# Tuning a nanobody against an MPN domain-containing protein

The target is an MPN domain-containing protein from Rhodospirillales, possibly a single domain of it: MIILPDPLRRALIDTAVAARPHECCGLLVGRTVDGTTTIVDRIAPSRNVTLGAPASSFEIDPQLRLSLMRSLRGSSEAIIGHYHSHPRTTAEPSARDLSRVYEPDLVWLIIGLGSGSGPELRAWRYDQEAAGFAPLPIASAAPTKPSMTAHDQKPGAEPPCRRS

The starting nanobody, numbered sequentially along its chain: QVQLVESGGGSVQPGESLRLSCQASGRVSFSFTMAWYRQAPGKQRELVARISKNGETTYGDSAWGRFTISRDNTRNTVYLQMTSLNVEDTAVYYCNGVLLEFEPFLVLRLYWGRGTQVTVSS

The two are predicted to dock like this:
């Protein structure tokens, strides 16, 4: 499962729309918690440095990847995936995407801007047993904890420190 | 370091108005969608209003017709004008938004403010 807050999801879609007719791309920075849930904390947009047609191909700038790896050294965050857009098609992996799986554990976010129902964002991970991309569930936010929020917002002072 | 700082909360009587402000502090290159949420005691956090980078607005059911969201992109500030307040509007109001900031490279990150209390009581 991947956690992608709705505001970040909307920002990715806005970025993909603004890049038309070209594919946009970039890196996802976040954390894996409890061994199975991946949280997207930040997004690092990349120039699309593809040598192919930029309306139908993408390549993330290697300098961005190197800079990000240096920045993340020693932190609890890591590169957990990447994103790109399909300006004219759906949010599904293409044959070209499948041929470029180098790190099968990374999350792929794909933004489809094809006609019909409007912009769509989906998450995928390569599944070696199926020899293809498997969809990942997206949760929009971490669950709100009413008891913790109630305690944090309860007006009412803890007993004041006596003295001073 | 980038933060969202809310102001303008306080206590008012039913029927009165308040204006909330939320300003991004720090070096922000661009702001995407900005929003106000609220959470009353014992309730789930709910959307109050949202404004896109282009000025398009969306309102939650509780805010319809009474609240107006606006933004000043040059100051990285979002406002919530609240009118005709009633006791059900008593809550902590949180600002959030996706900001494009510069570290060694451009980064998009979601920020939440600490919240500002609005209390409506007679």
């Amino acid at each position: 499962m991947i956690i992608l807050p709705d505001p970040l999801r909307r920002a990715l879609i806005d970025t993909a729309v603004a890049a038309r007719p070209h594919e946009c791309c970039g890196l996802l920075v976040g954390r894996t918690v409890d061994g199975t849930t991946t949280i997207v904390d930040r997004i690092a947009p990349s120039r699309n440095v593809t040598l192919g047609a930029p309306a139908s191909s993408f390549e993330i700038d290697p300098q961005l990847r190197l800079s990000l790896m240096r920045s993340l050294r020693g932190s609890s965050e890591a590169i957990i995936g990447h994103y790109h857009s399909h300006p004219r098609t759906t949010a599904e992996p293409s044959a070209r995407d499948l041929s470029r799986v180098y790190e099968p554990d990374l999350v792929w976010l794909i933004i489809g801007l094809g006609s019909g129902s409007g912009p769509e964002l989906r998450a995928w991970r390569y599944d070696q047993e199926a020899a293809g991309f498997a969809p990942l569930p997206i949760a929009s936010a971490a669950p709100t904890k009413p008891s913790m929020t109630a305690h944090d917002q309860k007006p009412g002072a803890e007993p004041p420190c006596r003295r001073s | 370091q980038v933060q969202l700082v809310e102001s303008g909360g306080g206590s008012v009587q039913p029927g009165e108005s308040l204006r909330l402000s939320c300003q991004a502090s720090g070096r922000v290159s661009f702001s995407f969608t900005m929003a106000w949420y609220r959470q009353a005691p014992g309730k789930q956090r709910e959307l109050v209003a949202r404004i896109s980078k282009n000025g398009e607005t969306t309102y939650g059911d509780s805010a319809w017709g009474r609240f107006t969201i606006s933004r000043d992109n040059t100051r990285n500030t979002v406002y919530l004008q609240m009118t005709s307040l009633n006791v059900e509007d008593t809550a902590v109001y949180y600002c959030n938004g996706v900001l494009l900031e510069f570290e060694p490279f451009l980064v998009l990150r979601l920020y939440w403010g600490r919240g500002t209390q609005v209390t409506v009581s007679s």

All structures and binding outcomes here are computed predictions, not measurements.

## 1. Phe105 to Val

The binder's Phe105, in CDR3, lies against the target's helical residues Leu64, Ser67, Leu68 and Ser71. Does predicted binding get worse or better with Val here? Better, most likely, and this becomes the best design so far.

Val105 keeps to the leucines as the binder resettles. Its Asn96, Pro104 and Val107 now reach the target's Pro7, Ser71 and Ala44, respectively. The smaller hydrophobic side chain may let the loop sit closer.

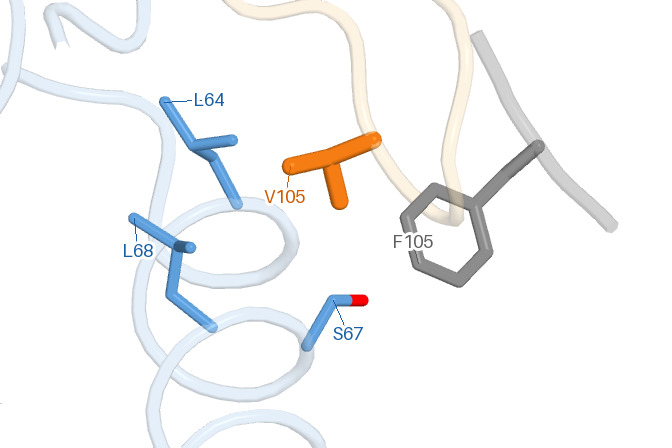
Phe105 to Val near the target's Leu64, Ser67 and Leu68, with the old binder overlaid on the new pose, the old side chain gray, the new one orange and target residues blue. Throughout, dashed lines are the polar contacts of just the one model drawn; some don't hold up in repeat predictions, and the text doesn't count them.

## 2. Phe32 to Gln and Arg50 to Tyr

The binder's Phe32, in CDR1, covers the target's Ala11 and Asp14. Arg50, in CDR2, forms a salt bridge with that Asp14 while touching the like-charged Arg10. Would these mutations strengthen predicted binding? No, it would weaken instead.

Gln32 has no lasting contact, and Tyr50 touches Arg10 but loses the salt bridge. Either loss could outweigh the relief of charge repulsion.

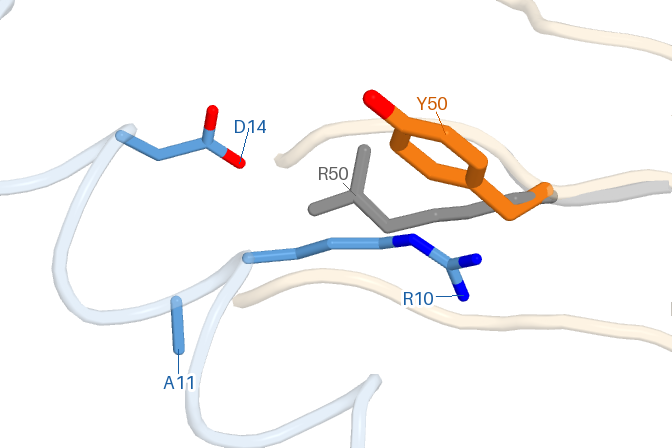
Arg50 to Tyr near the target's Arg10, Ala11 and Asp14.

## 3. Leu106 to Phe and Leu108 to Gln

In CDR3, Leu106 grazes the target's strand from Ile43 to Pro45. Leu108 rests against Ile43 and Pro45, with a backbone-to-backbone hydrogen bond to Ile43. Is it correct to expect this variant to outperform the best design so far? No, it is predicted to underperform.

Both positions keep their contacts, though the binder's Asn96 leaves the target's Pro7. Polar Gln may suit this greasy patch poorly, but Phe106 could share the blame.

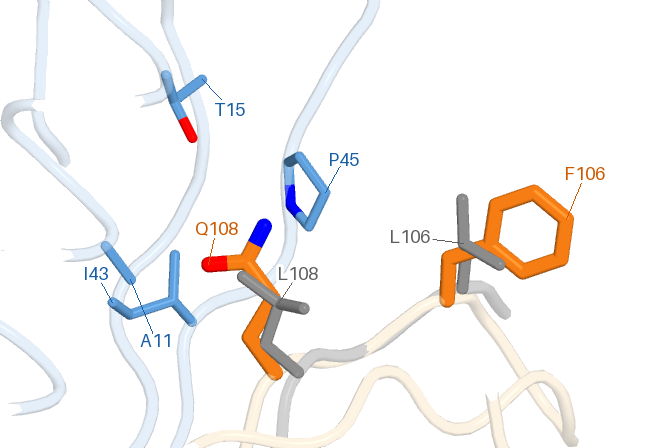
Leu108 to Gln and Leu106 to Phe with the target's Ala11, Thr15, Ile43 and Pro45.

## 4. Tyr111 to Asp

The binder's Tyr111, in CDR3, has no persistent contact with the target. Would Asp be a gain or a loss for predicted binding? A large loss.

The variant cannot be placed reliably on the target. Contacts do not explain this, but the ring may support the loop's shape.

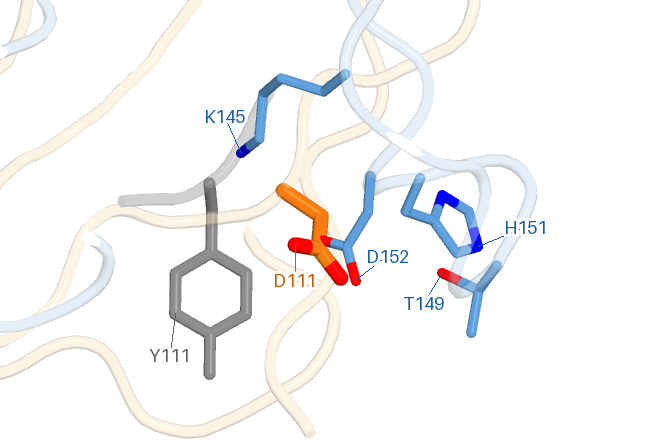
Tyr111 to Asp, overlaid on the earlier pose, near the target's Lys145, Thr149, His151 and Asp152.

## 5. Phe32 to Asn

This time the binder's Phe32, over the target's Ala11 and Asp14, changes alone. Is Asn likely to make the binder stickier? No, it is predicted to be less sticky.

Asn32 only brushes Ala11, and the binder's Val105 slips from the target's Leu64 to Ser67. A small polar side chain probably covers too little of the helix.

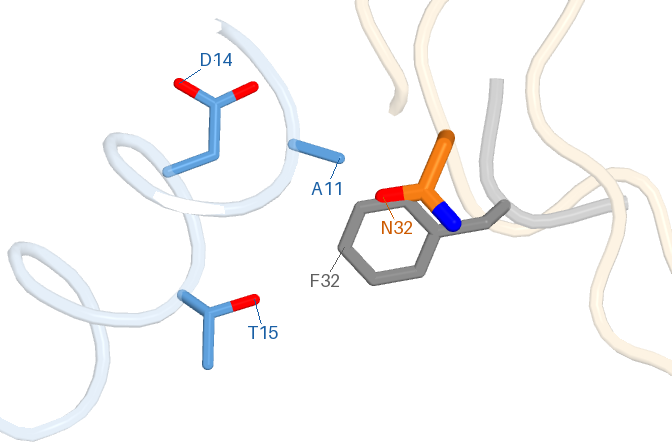
Phe32 to Asn near the target's Ala11, Asp14 and Thr15.

## 6. Phe32 to His

Here another ring replaces the binder's Phe32 at the target's Ala11 and Asp14. Would swapping in this variant improve our hit? No, it is predicted to be a lateral change, so Phe stays.

His32 holds on to Ala11, though not Asp14. Set beside Asn, this suggests that a flat aromatic ring is useful even when polar.

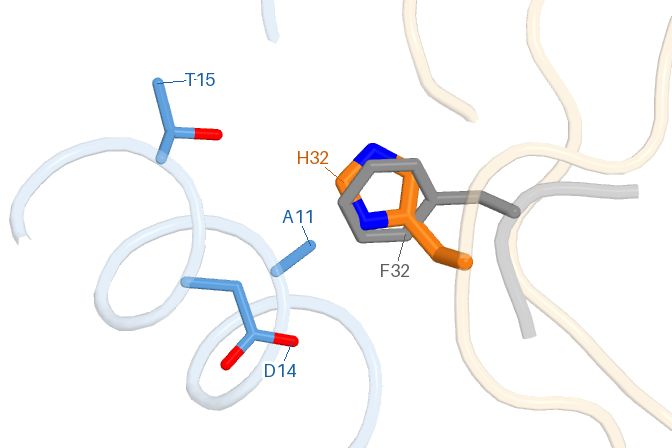
Phe32 to His near the target's Ala11, Asp14 and Thr15.

## 7. Leu110 to Asp

The binder's Leu110, in CDR3, nestles against the target's Pro5, Pro7 and Leu8. Is binding expected to get worse or better with Asp? Much worse, most likely.

Asp110 still meets Pro7 and Leu8 but loses Pro5. Pressing a carboxylate against nonpolar residues probably strips away its water without supplying a partner.

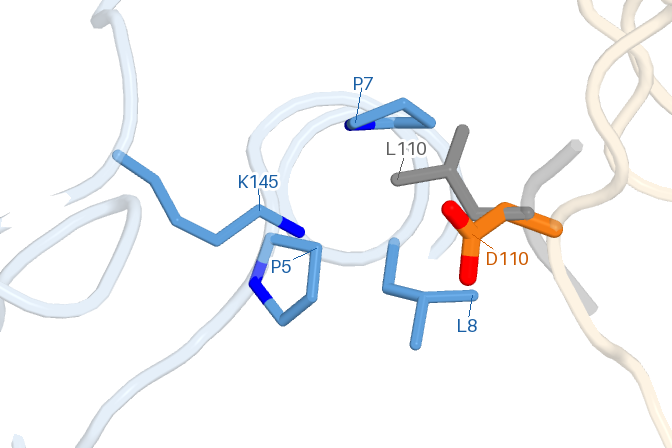
Leu110 to Asp near the target's Pro5, Pro7, Leu8 and Lys145.

## 8. Arg50 to Val and Leu110 to Phe

The binder's Arg50 bridges to the target's Asp14, and Leu110 covers the patch of Pro5, Pro7 and Leu8. With Val and Phe in their places, would predicted binding get stronger? No, it would weaken sharply.

No dependable complex emerges. Val cannot form the salt bridge and Phe may crowd the patch, but their effects cannot be separated.

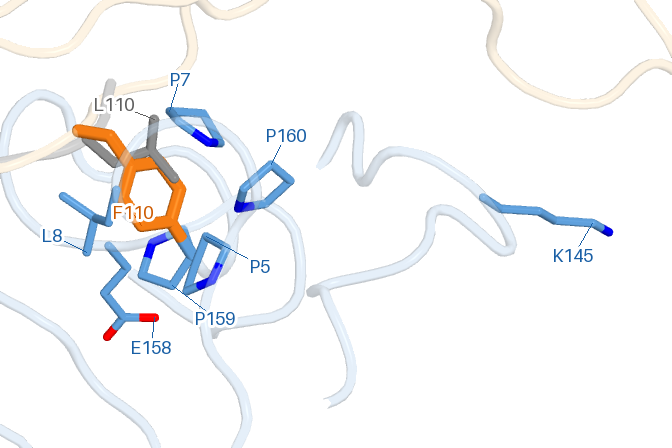
Leu110 to Phe with target residues including Pro5, Pro7 and Leu8.

## 9. Phe32 to Val and Val98 to Tyr

The binder's Phe32 meets the target's Ala11 and Asp14, while Val98, in CDR3, meets Pro7 and Leu8 on the same helix. Should we expect this variant to outperform the best design so far? No, it is predicted to fall far behind.

Its position on the target is uncertain. Losing the ring at 32, adding bulk at 98, or both may spoil the fit.

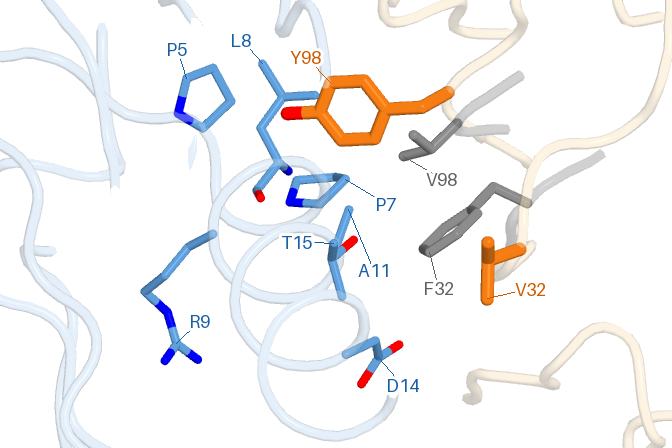
Val98 to Tyr and Phe32 to Val, overlaid on the earlier pose, near the target's Pro7, Leu8, Ala11 and Asp14.

## 10. Leu106 to Met and Arg109 to Tyr

In CDR3, Leu106 skims the target's Ile43 to Pro45, and Arg109 lies against the target's Arg42. Would these mutations be a gain or a loss? Neither, by prediction, and they are not kept.

Met106 stays peripheral, while Tyr109 hydrogen-bonds to Arg42. However, the binder's Phe32 loses the target's Ala11 and Val107 loses Ala44, so gains and losses may cancel.

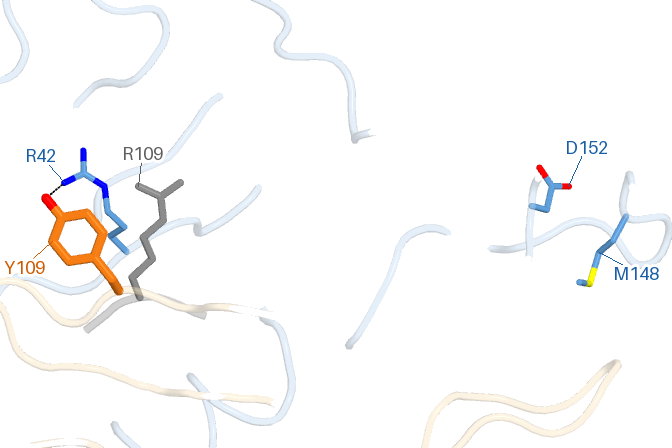
Arg109 to Tyr near the target's Arg42, Met148 and Asp152.

## 11. Ser52 to Leu and Leu106 to Ile

The binder's Ser52, in CDR2, makes no regular contact, and Leu106 lightly touches the target's Ile43 to Pro45. Is this pair likely to make the binder stickier? Yes, it is predicted to be stickier, and both mutations join Val105 in the best design so far.

Leu52 just reaches the target's Asp14, and Ile106 still grazes the strand. The binder's Leu47 gains the target's Arg10, while Leu108 leaves Pro45. A subtle reseating may be responsible, but neither mutation can take the credit alone.

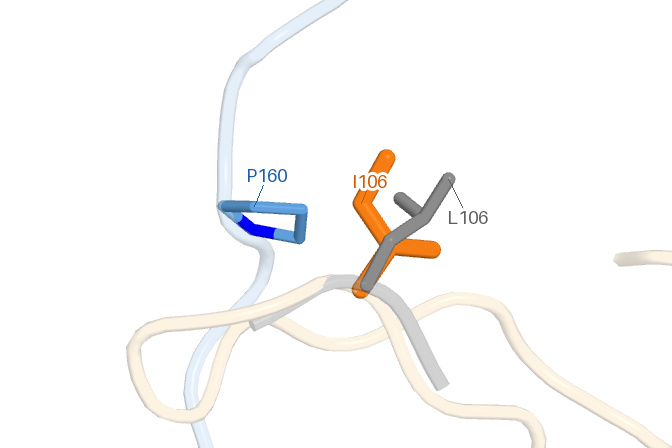
Leu106 to Ile with the target's Pro160.

## 12. Leu108 to Lys

The binder's Leu108 meets the target's Ile43 through both side-chain contact and a backbone hydrogen bond. Would swapping in Lys improve our hit? No, it is predicted to be a major setback.

No trustworthy arrangement is found. Lys has the same backbone groups, so its charge beside nonpolar Ile43 is the likely problem.

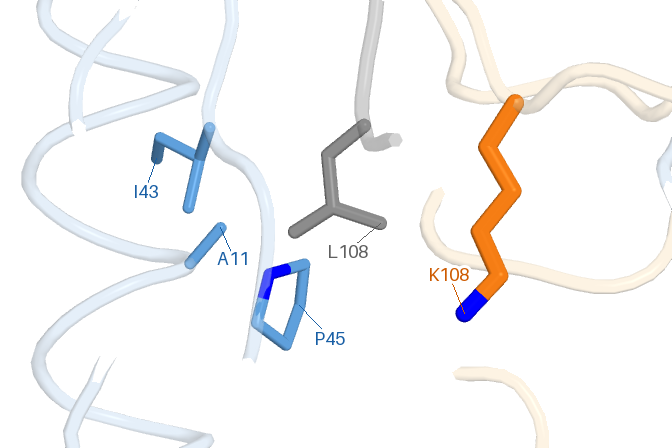
Leu108 to Lys, overlaid on the earlier pose, near the target's Ala11, Ile43 and Pro45.

## 13. Phe32 to Leu and Phe102 to Tyr

The binder's Phe32 still covers the target's Ala11 and Asp14, whereas Phe102, in CDR3, has no consistent contact. Does predicted binding get worse or better with these mutations? Worse, most likely.

Neither new residue engages the target. Hydrophobicity alone seems insufficient at 32, although Tyr102 may contribute indirectly.

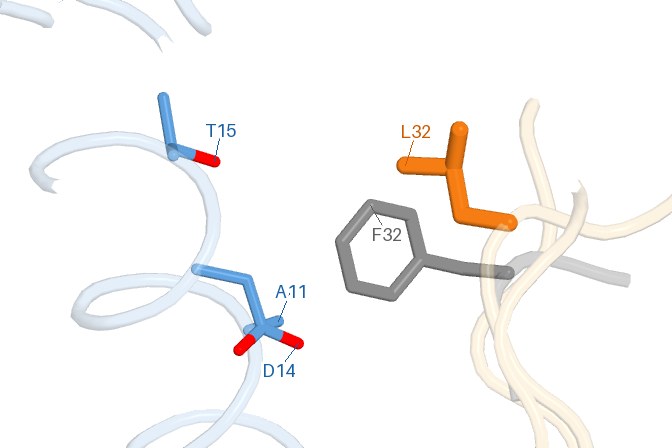
Phe32 to Leu near the target's Ala11, Asp14 and Thr15.

## 14. Leu52 to Gly and Leu108 to Asp

The binder's Leu52 brushes the target's Asp14, and Leu108 holds against Ile43. If it carried Gly and Asp instead, would predicted binding get stronger? No, it would become far weaker.

The modelled complex is unreliable. Together with Lys and Gln, this suggests that 108 needs a nonpolar side chain, though Gly52 may also loosen CDR2.

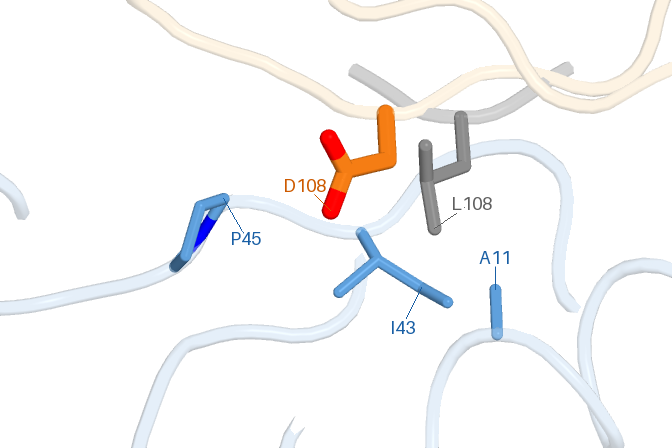
Leu108 to Asp near the target's Ala11, Ile43 and Pro45.

## 15. Arg50 to Glu and Pro104 to His

The binder's Arg50 pairs with the target's Asp14 beside Arg10, and Pro104, in CDR3, skims the target's Ser67 and Ser71. Is it correct to expect this variant to outperform the best design so far? No, it is predicted to underperform badly.

Glu50 forms a salt bridge with Arg10, but the binder docks differently and His104 has no firm contact. The new bridge may not make up for the old one, or losing proline may reshape the loop.

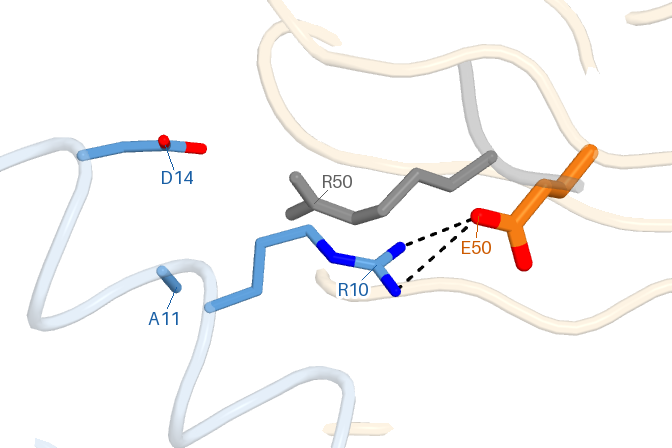
Arg50 to Glu near the target's Arg10, Ala11 and Asp14.

## What this target wants

The best design overall carries Phe105 to Val, Ser52 to Leu and Leu106 to Ile. It is predicted to bind far better than the start, with a confidently modelled interface.

Its sequence: QVQLVESGGGSVQPGESLRLSCQASGRVSFSFTMAWYRQAPGKQRELVARILKNGETTYGDSAWGRFTISRDNTRNTVYLQMTSLNVEDTAVYYCNGVLLEFEPVIVLRLYWGRGTQVTVSS

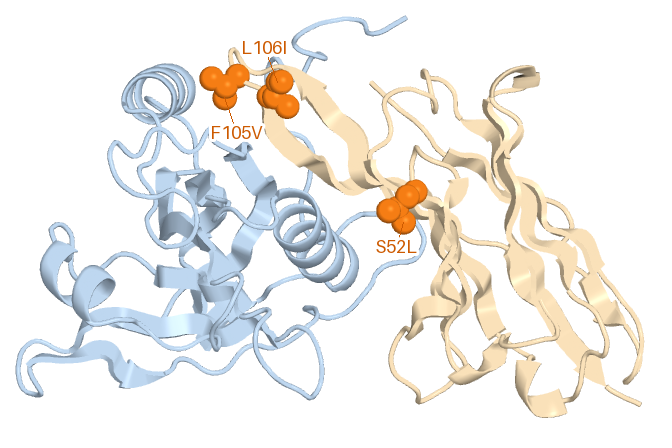
The whole final complex, with the target pale blue, the binder pale orange and side chains that differ from the start as orange spheres.

The predictions favor modest nonpolar side chains in CDR3: Val105 on the target's Leu64, Leu108 on Ile43 with its backbone hydrogen bond, and Leu110 on Pro5 and Pro7. The binder's Tyr37, Asn96, Val98 and Trp112 also gather around that Pro7, with Tyr37 hydrogen-bonding to the target's Asp6.

They favor an aromatic ring at binder position 32, over the target's Ala11. The binder's Arg50 and Glu103 form salt bridges with the target's Asp14 and Arg42, respectively, though Arg50 was only changed in pairs and Glu103 never was. Leu52 and Ile106 help as a pair at the rim.

The predictions argue against charge at 108 or 110, against giving up the ring at 32, and against Asp in place of Tyr111, which seems to matter even without a steady hold on the target.